The target is the bacterial protein BsSco, with the sequence: MKMKFGFSLLLILLISAGCGSKDVEELSAINQHGEQVSVPKEYAGDYWVADFIFTNCETVCPPMTGNMSRLQAQLQEEGLDIQLVSVSVDPENDTQDKLLAFAENYQPDFEHWDFLTGYSYQDVKEWSIKSFQSPVKKMEDSNQVAHGTSFFLVGPDGNIQETYSGTKADSVTKIVEDLKKLKE

The starting binder is a nanobody, numbered sequentially along its chain: QVKLEESGGGSVQTGGSLRLTCAASGRTSDNWTYGWFRQAPGKEREFVSGIGSDPSITGYADSVKGRFTISRDNAKNTVDLQMNSLKPEDTAIYYCAATLDFLEFDLRGLYLYWGQGTQVTVSS

A model of the two together, with the target as the first chain:
């Protein structure tokens, strides 16, 4: 009994340390400038915020990307250089040039904001489901892709810390507050 | 993992009411979309109603609009389906489903988690 409790406590502590495990699987991508990006390795060692988008999105991507833009501005006001990552779920259509043109509508600081493509639709669908438990489905009779509308706060070790609505403006304040708390 | 458990099913007469509840447990989130689906004998599972992380964003199948109301309680991690003016064609097994937020509530393939279902029987 006592040895089993001590062993179980040590095991829980080792799992909590989590050194060899991470939620976000590897994705080899190209950003809006044509640069190679290996997710999550590129962003390891600090917190980063991810969402899913595509350039032909007629519904949620404008408010979501507007909220990411507001998030970036507020993080900079707080002196936090947090990486933002917007992952295309329509990579065969979303070339780096299309992502760049889309992004420029939101006054991005590209030093801390990547827009990713360069993988297959099947790769990002599997990656999104496995890493973020976020669904992706290309719609049969349109150029639309159904996808999750959340923002994901990812930790330095590639583990998802929290999820937020990408369409609610108050998520921006909440993410900033949470990041200030986590980074103190 | 997430677990969804439906309750509130049963038998009622035509014109009656039932309230279904879906209780979510495990690693849940306020940022989830919930859906109700149903499967009548010999038919495919079909969409009934959905509710987003914003509870004012809801969807209904045409066959239930005006009779069914979906709502959620994030403090209890529950989603309710109030079913009024029930008809024999509403007889089915009702399933709760959930995943991280999205807008296309009627797309069954987007839901990652499913309950075991609860039977609703509406007699003539």
């Amino acid at each position: 009994m006592k040895m089993k409790f001590g062993f179980s406590l040590l095991l829980i502590l080792l799992i909590s340390a989590g050194c060899g495990s991470k939620d976000v699987e590897e994705l080899s991508a190209i950003n809006q400038h044509g640069e190679q990006v290996s997710v999550p390795k590129e962003y390891a060692g600090d917190y980063w915020v991810a969402d899913f988008i595509f350039t032909n999105c007629e519904t949620v991507c404008p408010p979501m990307t507007g909220n990411m833009s507001r998030l970036q501005a507020q993080l900079q006001e707080e002196g936090l250089d947090i990486q933002l990552v917007s992952v295309s779920v329509d990579p065969e259509n979303d070339t780096q040039d299309k992502l760049l043109a889309f992004a420029e509508n939101y006054q991005p600081d590209f030093e801390h904001w990547d827009f990713l493509t360069g993988y297959s639709y099947q790769d990002v669908k599997e990656w999104s489901i496995k890493s973020f438990q976020s669904p992706v489905k290309k719609m049969e009779d349109s150029n639309q892709v159904a996808h999750g509308t959340s923002f994901f706060l990812v930790g330095p070790d590639g583990n998802i810390q929290e999820t937020y609505s990408g369409t609610k403006a108050d998520s921006v304040t909440k993410i900033v507050e949470d990041l200030k708390k986590l980074k103190e | 993992q997430v677990k969804l458990e439906e309750s509130g099913g049963g038998s009622v007469q035509t014109g009656g009411s039932l309230r279904l509840t879906c209780a979510a447990s495990g690693r849940t989130s306020d940022n989830w979309t919930y859906g109700w689906f149903r499967q009548a004998p010999g038919k495919e599972r079909e969409f009934v109603s959905g509710i987003g992380s914003d509870p004012s964003i809801t969807g209904y199948a045409d066959s239930v609009k005006g009779r069914f109301t979906i709502s959620r309680d994030n403090a209890k991690n529950t989603v309710d389906l109030q079913m009024n003016s029930l008809k024999p064609e509403d007889t089915a097994i009702y399933y709760c489903a959930a995943t991280l937020d999205f807008l296309e509530f009627d797309l069954r393939g987007l839901y990652l988690y499913w309950g075991q279902g609860t039977q609703v029987t509406v007699s003539s």

All structures and outcomes described here are computed predictions, and none has been tested experimentally.

The first candidate makes three replacements in the binder, D to S at position 54, D to E at position 101 and L to P at position 103, and ranks far worse than the starting design. Before the change, D101 in CDR3 hydrogen-bonds through its backbone to target T149, L103 rests against target V60, and D54 in CDR2 has no lasting contact. The candidate cannot be placed on the target with confidence, so there are no new contacts to compare, and no one replacement can be blamed.

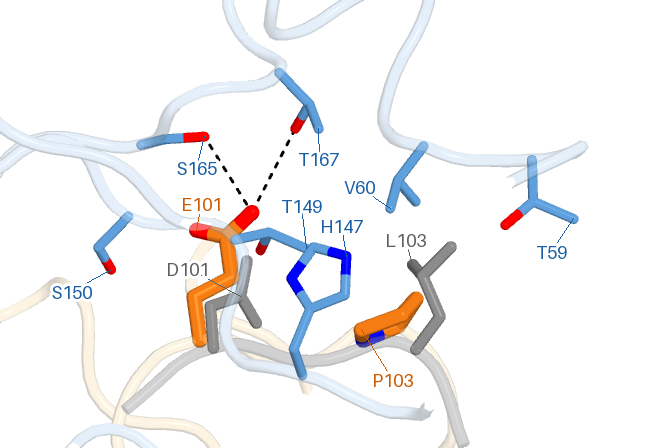
D to E at position 101 and L to P at position 103 near target V60, T149 and S165, with old side chains in gray, new ones in orange and target residues in blue. These views use one predicted model apiece and draw its polar contacts as dashes; the text counts only contacts that most of the models share.

Again from the starting design, the next candidate combines N to L at position 31, D to E at position 101 and L to V at position 110. The modelled interface improves greatly, and this becomes the best design so far. In CDR1, N31 only grazes target T163, Y164 and S165, whereas the nonpolar L31 packs against them. E101 keeps the backbone pairing with target T149, and its longer side chain hydrogen-bonds to target T149 and S165. The smaller V110 retains target P135 but gives up packing on K137 and A146. Nearby, binder F102 settles against target A146, H147 and G148, while binder T99 loosens from P135. A closer fit around target S165 and more room for F102 are plausible reasons, although the three replacements share the credit.

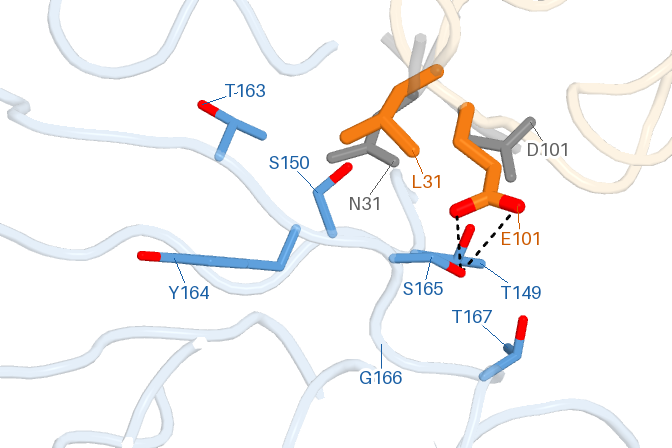
D to E at position 101 and N to L at position 31, with target T149, T163, Y164 and S165.

Adding L to P at position 103 and G to S at position 109 is predicted to boost binding, and both are carried forward. L103 lies against target T59 and V60, while P103 packs on target T149. S109 brushes target K137, where glycine has no persistent contact. Proline restricts the backbone and serine is less flexible than glycine, so the pair may help hold CDR3 in a suitable shape, but their effects are not separated.

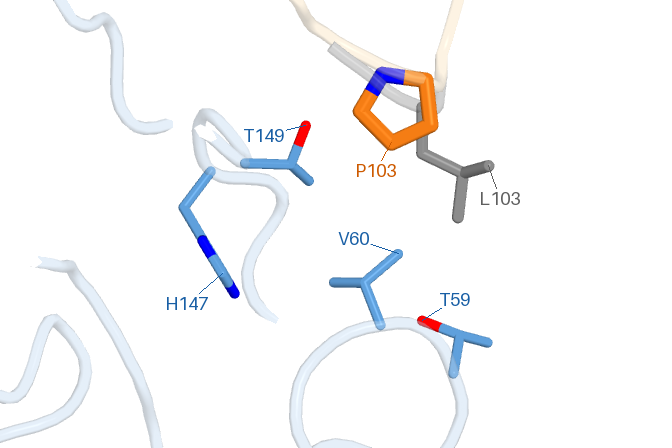
L to P at position 103, with target T59, V60, H147 and T149.

The single replacement T to V at position 99 is predicted to stabilize the complex and joins the best design so far. T99 makes only glancing contact with target P135, whereas V99 packs against it. Valine has nearly the shape of threonine, with a methyl in place of the hydroxyl, which probably suits the nonpolar proline ring better. Binder E101 also gains packing on target T149 and a hydrogen bond to target S150.

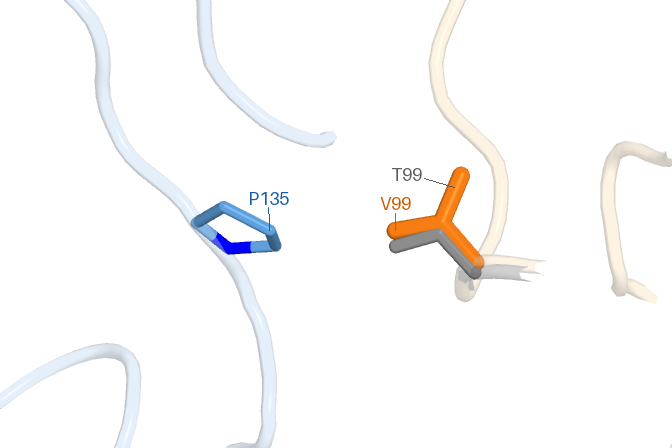
T to V at position 99, beside target P135.

With L to M at position 31, the candidate ranks far worse than the best design so far. Methionine covers the same target residues as leucine, T163, Y164 and S165, so the local contacts do not explain the result. Binder E101 does lose its packing on target T149 and its hydrogen bond to S150, which suggests that the longer, more flexible side chain disturbs the adjoining part of the interface.

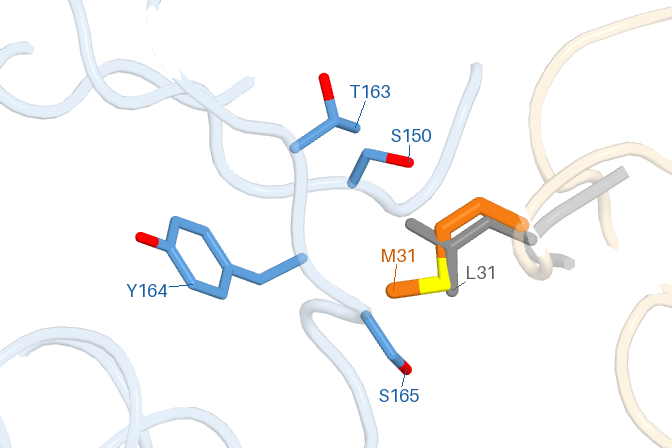
L to M at position 31, with target S150, T163, Y164 and S165.

Changing L to N at position 100 is predicted to diminish binding sharply. In CDR3, L100 packs against target F152 and T163, while N100 merely skims these and their neighbours. Binder E101 also stops packing on target T149. A small polar amide is probably a poor substitute for leucine against an aromatic ring, and L100 is kept.

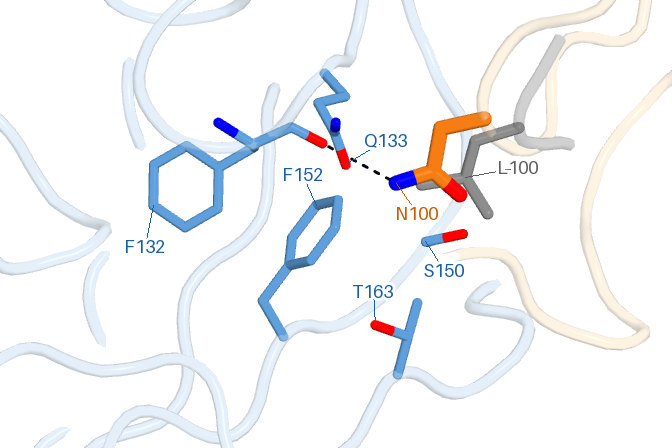
L to N at position 100, with target F132, Q133, S150, F152 and T163.

At the same site, L to R at position 100 is predicted to destabilize the complex severely. Arginine still packs on target F152, and it adds packing on target Q133 and a hydrogen bond to the backbone of target F132. It no longer packs on target T163, however. The new contacts apparently fail to make up for placing a long, charged side chain where leucine spans F152 and T163.

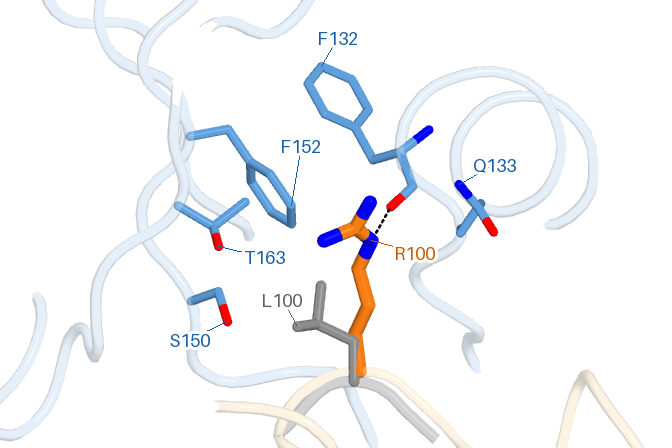
L to R at position 100, among target F132, Q133, F152 and T163.

Another candidate carries L to I at position 100, L to F at position 107 and Y to L at position 113, and its modelled interface deteriorates markedly. I100 has only light contact with target F152 and T163, F107 loses the hold that leucine has on target M139, and L113 packs on target Q133 without the hydrogen bond made by tyrosine. Binder L112 gains target I129 and S134, but binder E101 and F102 both lose contacts. The loose fit of isoleucine suggests that branching matters at position 100, though any of the three replacements could contribute to the decline.

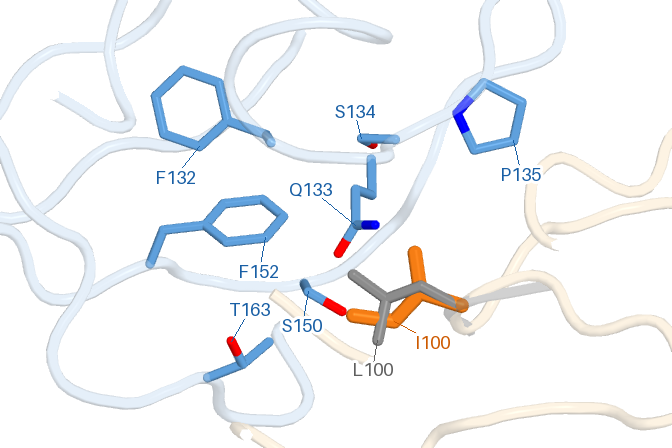
L to I at position 100, with target Q133, P135, F152 and T163.

Pairing L to G at position 31 with F to K at position 102 gives a candidate that ranks far worse. In the best design so far, L31 covers target T163 to S165, and F102 lies against target P135, A146, H147 and G148. No reliable arrangement emerges for the new complex. Glycine removes one nonpolar side chain and lysine puts a charge in place of the other, so either could plausibly undo the packing.

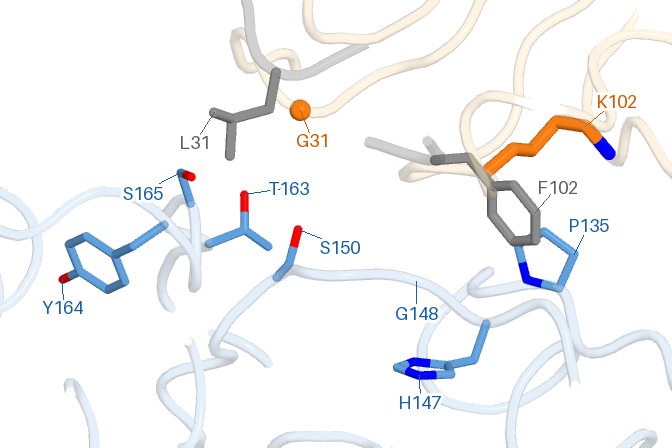
F to K at position 102 and L to G at position 31, with target P135, H147, G148 and T163 to S165.

Together, F to L at position 102 and V to G at position 110 are predicted to diminish binding greatly. L102 keeps target P135 but not the A146 to G148 stretch reached by the aromatic ring, and G110 loses valine's packing on target P135 and K137. Binder E101 also loses its backbone pairing with target T149. New contacts from binder V2 and W32 to target Q133 suggest that the nanobody shifts when both side chains shrink.

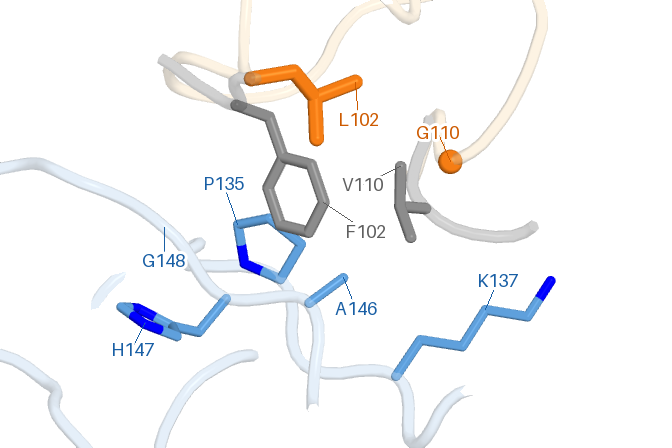
F to L at position 102 and V to G at position 110, with target P135, K137 and A146 to G148.

After S to T at position 109, the modelled interface deteriorates substantially. S109 only brushes target K137, and T109 has no sustained contact, a difference too small to explain the outcome. Elsewhere, binder E104 and L107 come away from target A146 and M139, while new contacts include a salt bridge from binder R27 to target D23. The branched threonine may alter the conformation of CDR3, at a cost these additions do not recover.

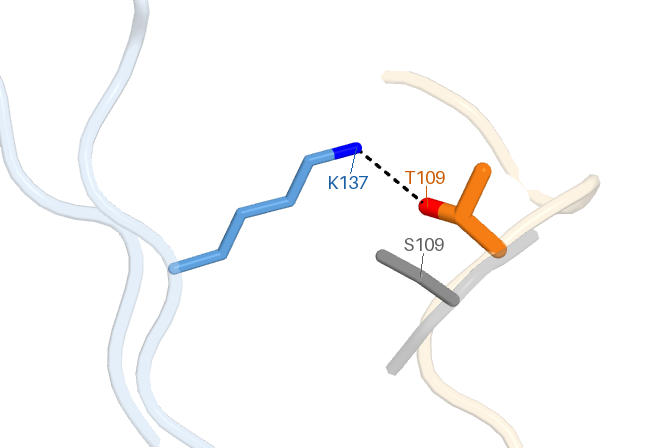
S to T at position 109, beside target K137.

A candidate with L to F at position 100 ranks far worse than the best design so far. F100 packs on target Q133 and T163 but not on F152, and binder E101 loses its packing on target T149 and its hydrogen bond to S150. Hydrophobic character alone thus seems insufficient here, and the large, flat ring probably cannot sit where leucine does.

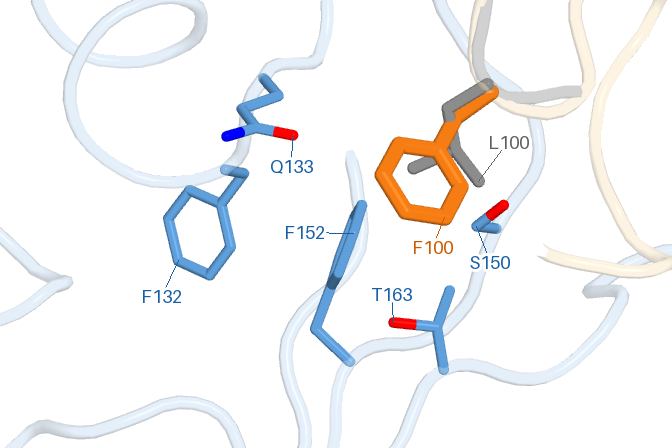
L to F at position 100, with target Q133, S150, F152 and T163.

The replacement L to K at position 100 is predicted to destabilize the complex strongly. Like arginine, lysine hydrogen-bonds to the backbone of target F132 and lies along target Q133, but it packs on neither F152 nor T163. Binder E101 again loses packing on target T149. These results are consistent with a site that needs one side chain to fit against both target F152 and T163.

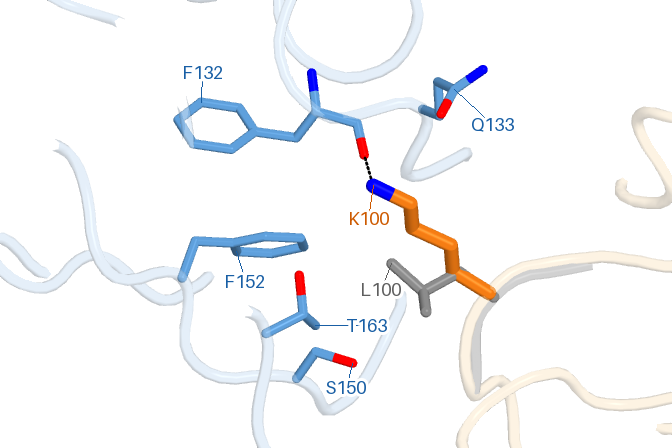
L to K at position 100, near target F132, Q133, F152 and T163.

When L to F at position 31 is combined with L to P at position 107, the candidate ranks far worse. The original leucines pack on target T163 to S165 and on target M139, respectively, and the new placement is too uncertain to show what becomes of those contacts. Phenylalanine may be too bulky, or proline may bend CDR3 unfavorably, but the two possibilities cannot be distinguished.

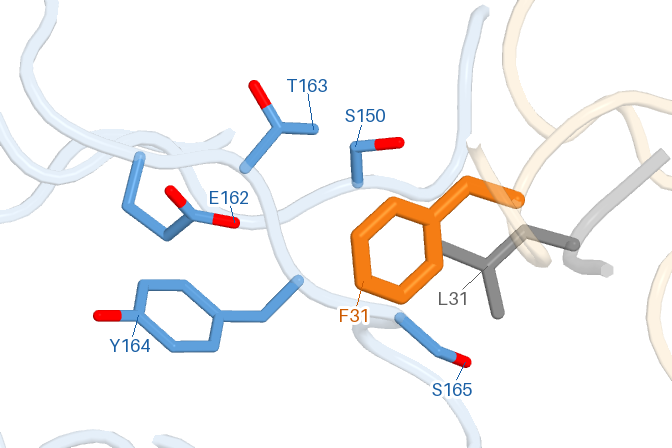
L to F at position 31, with target E162, T163, Y164 and S165.

The combination of S to T at position 53 and S to H at position 109 is predicted to diminish binding considerably. In CDR2, T53 loses the faint contact that serine makes with target K168, while H109, like S109, only grazes target K137. These local differences explain little. Binder F102 loses target G148 and binder L107 loses target M139, as other binder residues gain contact with target Q133 and I129, so a less favorable seating of the loops is a possible cause.

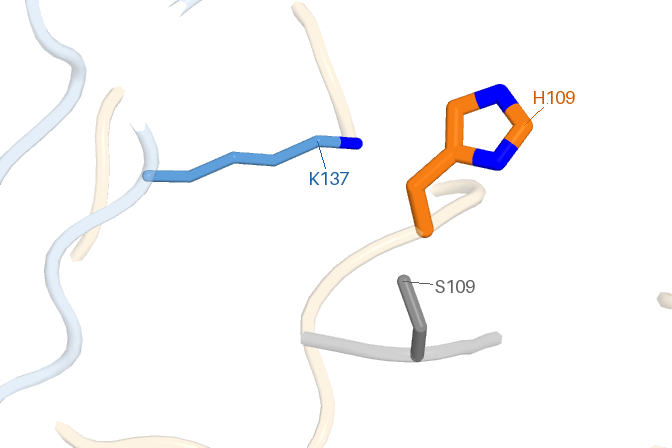
S to H at position 109 beside target K137, with the old binder superimposed on the new pose.

Making E to D at position 101 and V to L at position 110 restores two starting residues, and the candidate ranks worse. L110 packs on target P135 and K137 just as valine does. D101 keeps the backbone pairing with target T149 and a hydrogen bond to target S150, but lacks glutamate's hydrogen bond to S165 and its packing on T149 and S165. The shorter reach of aspartate is the likelier explanation, although it is not tested alone.

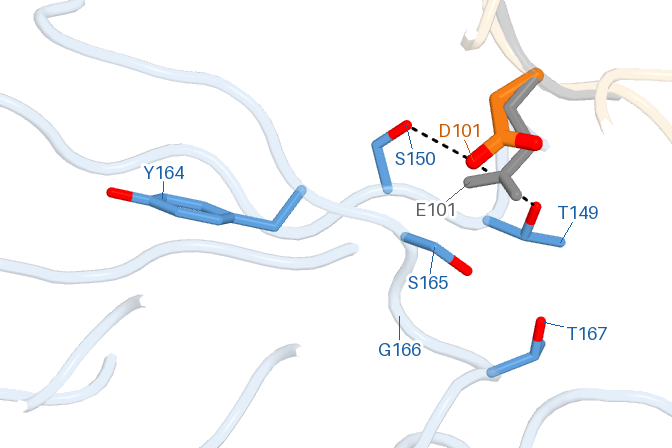
E to D at position 101, with target T149, S150 and S165.

A candidate bearing L to T at position 100, L to F at position 107 and L to I at position 112 ranks far worse. In the best design so far, L100 packs on target F152 and T163, L107 on target M139, and L112 on target Q133 and P135. The altered binder has no dependable position on the target. Reshaping three packing residues at once may remove too much complementarity, but their individual roles are unresolved.

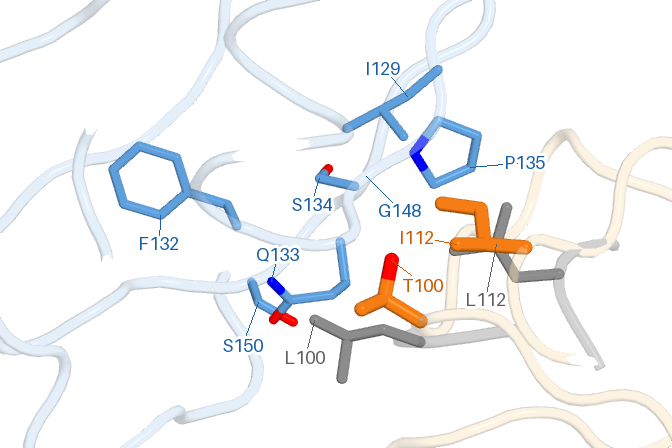
L to T at position 100 and L to I at position 112, with target I129, F132, Q133, P135 and S150.

The best design overall is the one obtained with T to V at position 99. It also carries N to L at position 31, D to E at position 101, L to P at position 103, G to S at position 109 and L to V at position 110. It ranks far better than the starting design, and its interface is predicted with confidence.

Its sequence is: QVKLEESGGGSVQTGGSLRLTCAASGRTSDLWTYGWFRQAPGKEREFVSGIGSDPSITGYADSVKGRFTISRDNAKNTVDLQMNSLKPEDTAIYYCAAVLEFPEFDLRSVYLYWGQGTQVTVSS

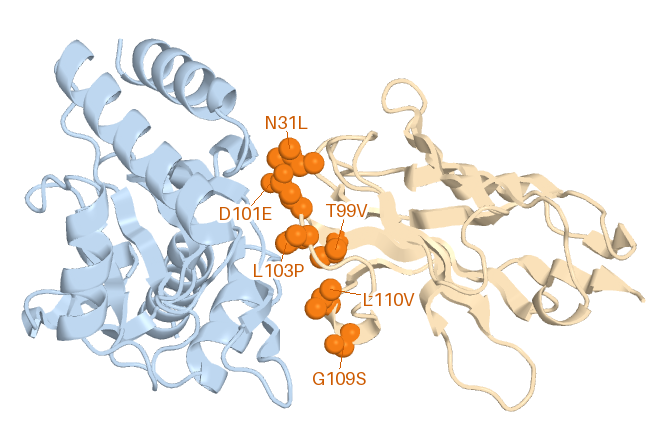
The whole final complex, with the target in pale blue, the binder in pale orange and the side chains that differ from the start as orange spheres.

The predictions favor a binder that meets BsSco mainly through CDR3, supported by a CDR1 leucine at position 31 against target T163 to S165. At the centre, they favor leucine at position 100 to span target F152 and T163, glutamate at 101 to pair with the backbone of target T149 and hydrogen-bond to S150 and S165, and phenylalanine at 102 to cover target P135 and A146 to G148. Nonpolar side chains suit the surroundings of target P135, where binder V99, V110 and L112 gather, and the benefit of V99 is seen in isolation. The interface is completed by binder P103 on target V60 and T149, E104 on target A146, L107 on target M139, and a hydrogen bond from binder Y113 to target Q133.

The clearest things to avoid, according to the single replacements, are polar, charged or aromatic residues at binder position 100, methionine at 31 and threonine at 109, even though serine there has little contact with the target. Shrinking the side chains at 101 and 102, removing those at 31 and 110, and replacing L107 are also disfavored, though only in combination with other changes. Overall, the predictions favor preserving closely fitted packing and the hydrogen bonds of binder E101 over gaining contacts near target I129 and Q133 at their expense.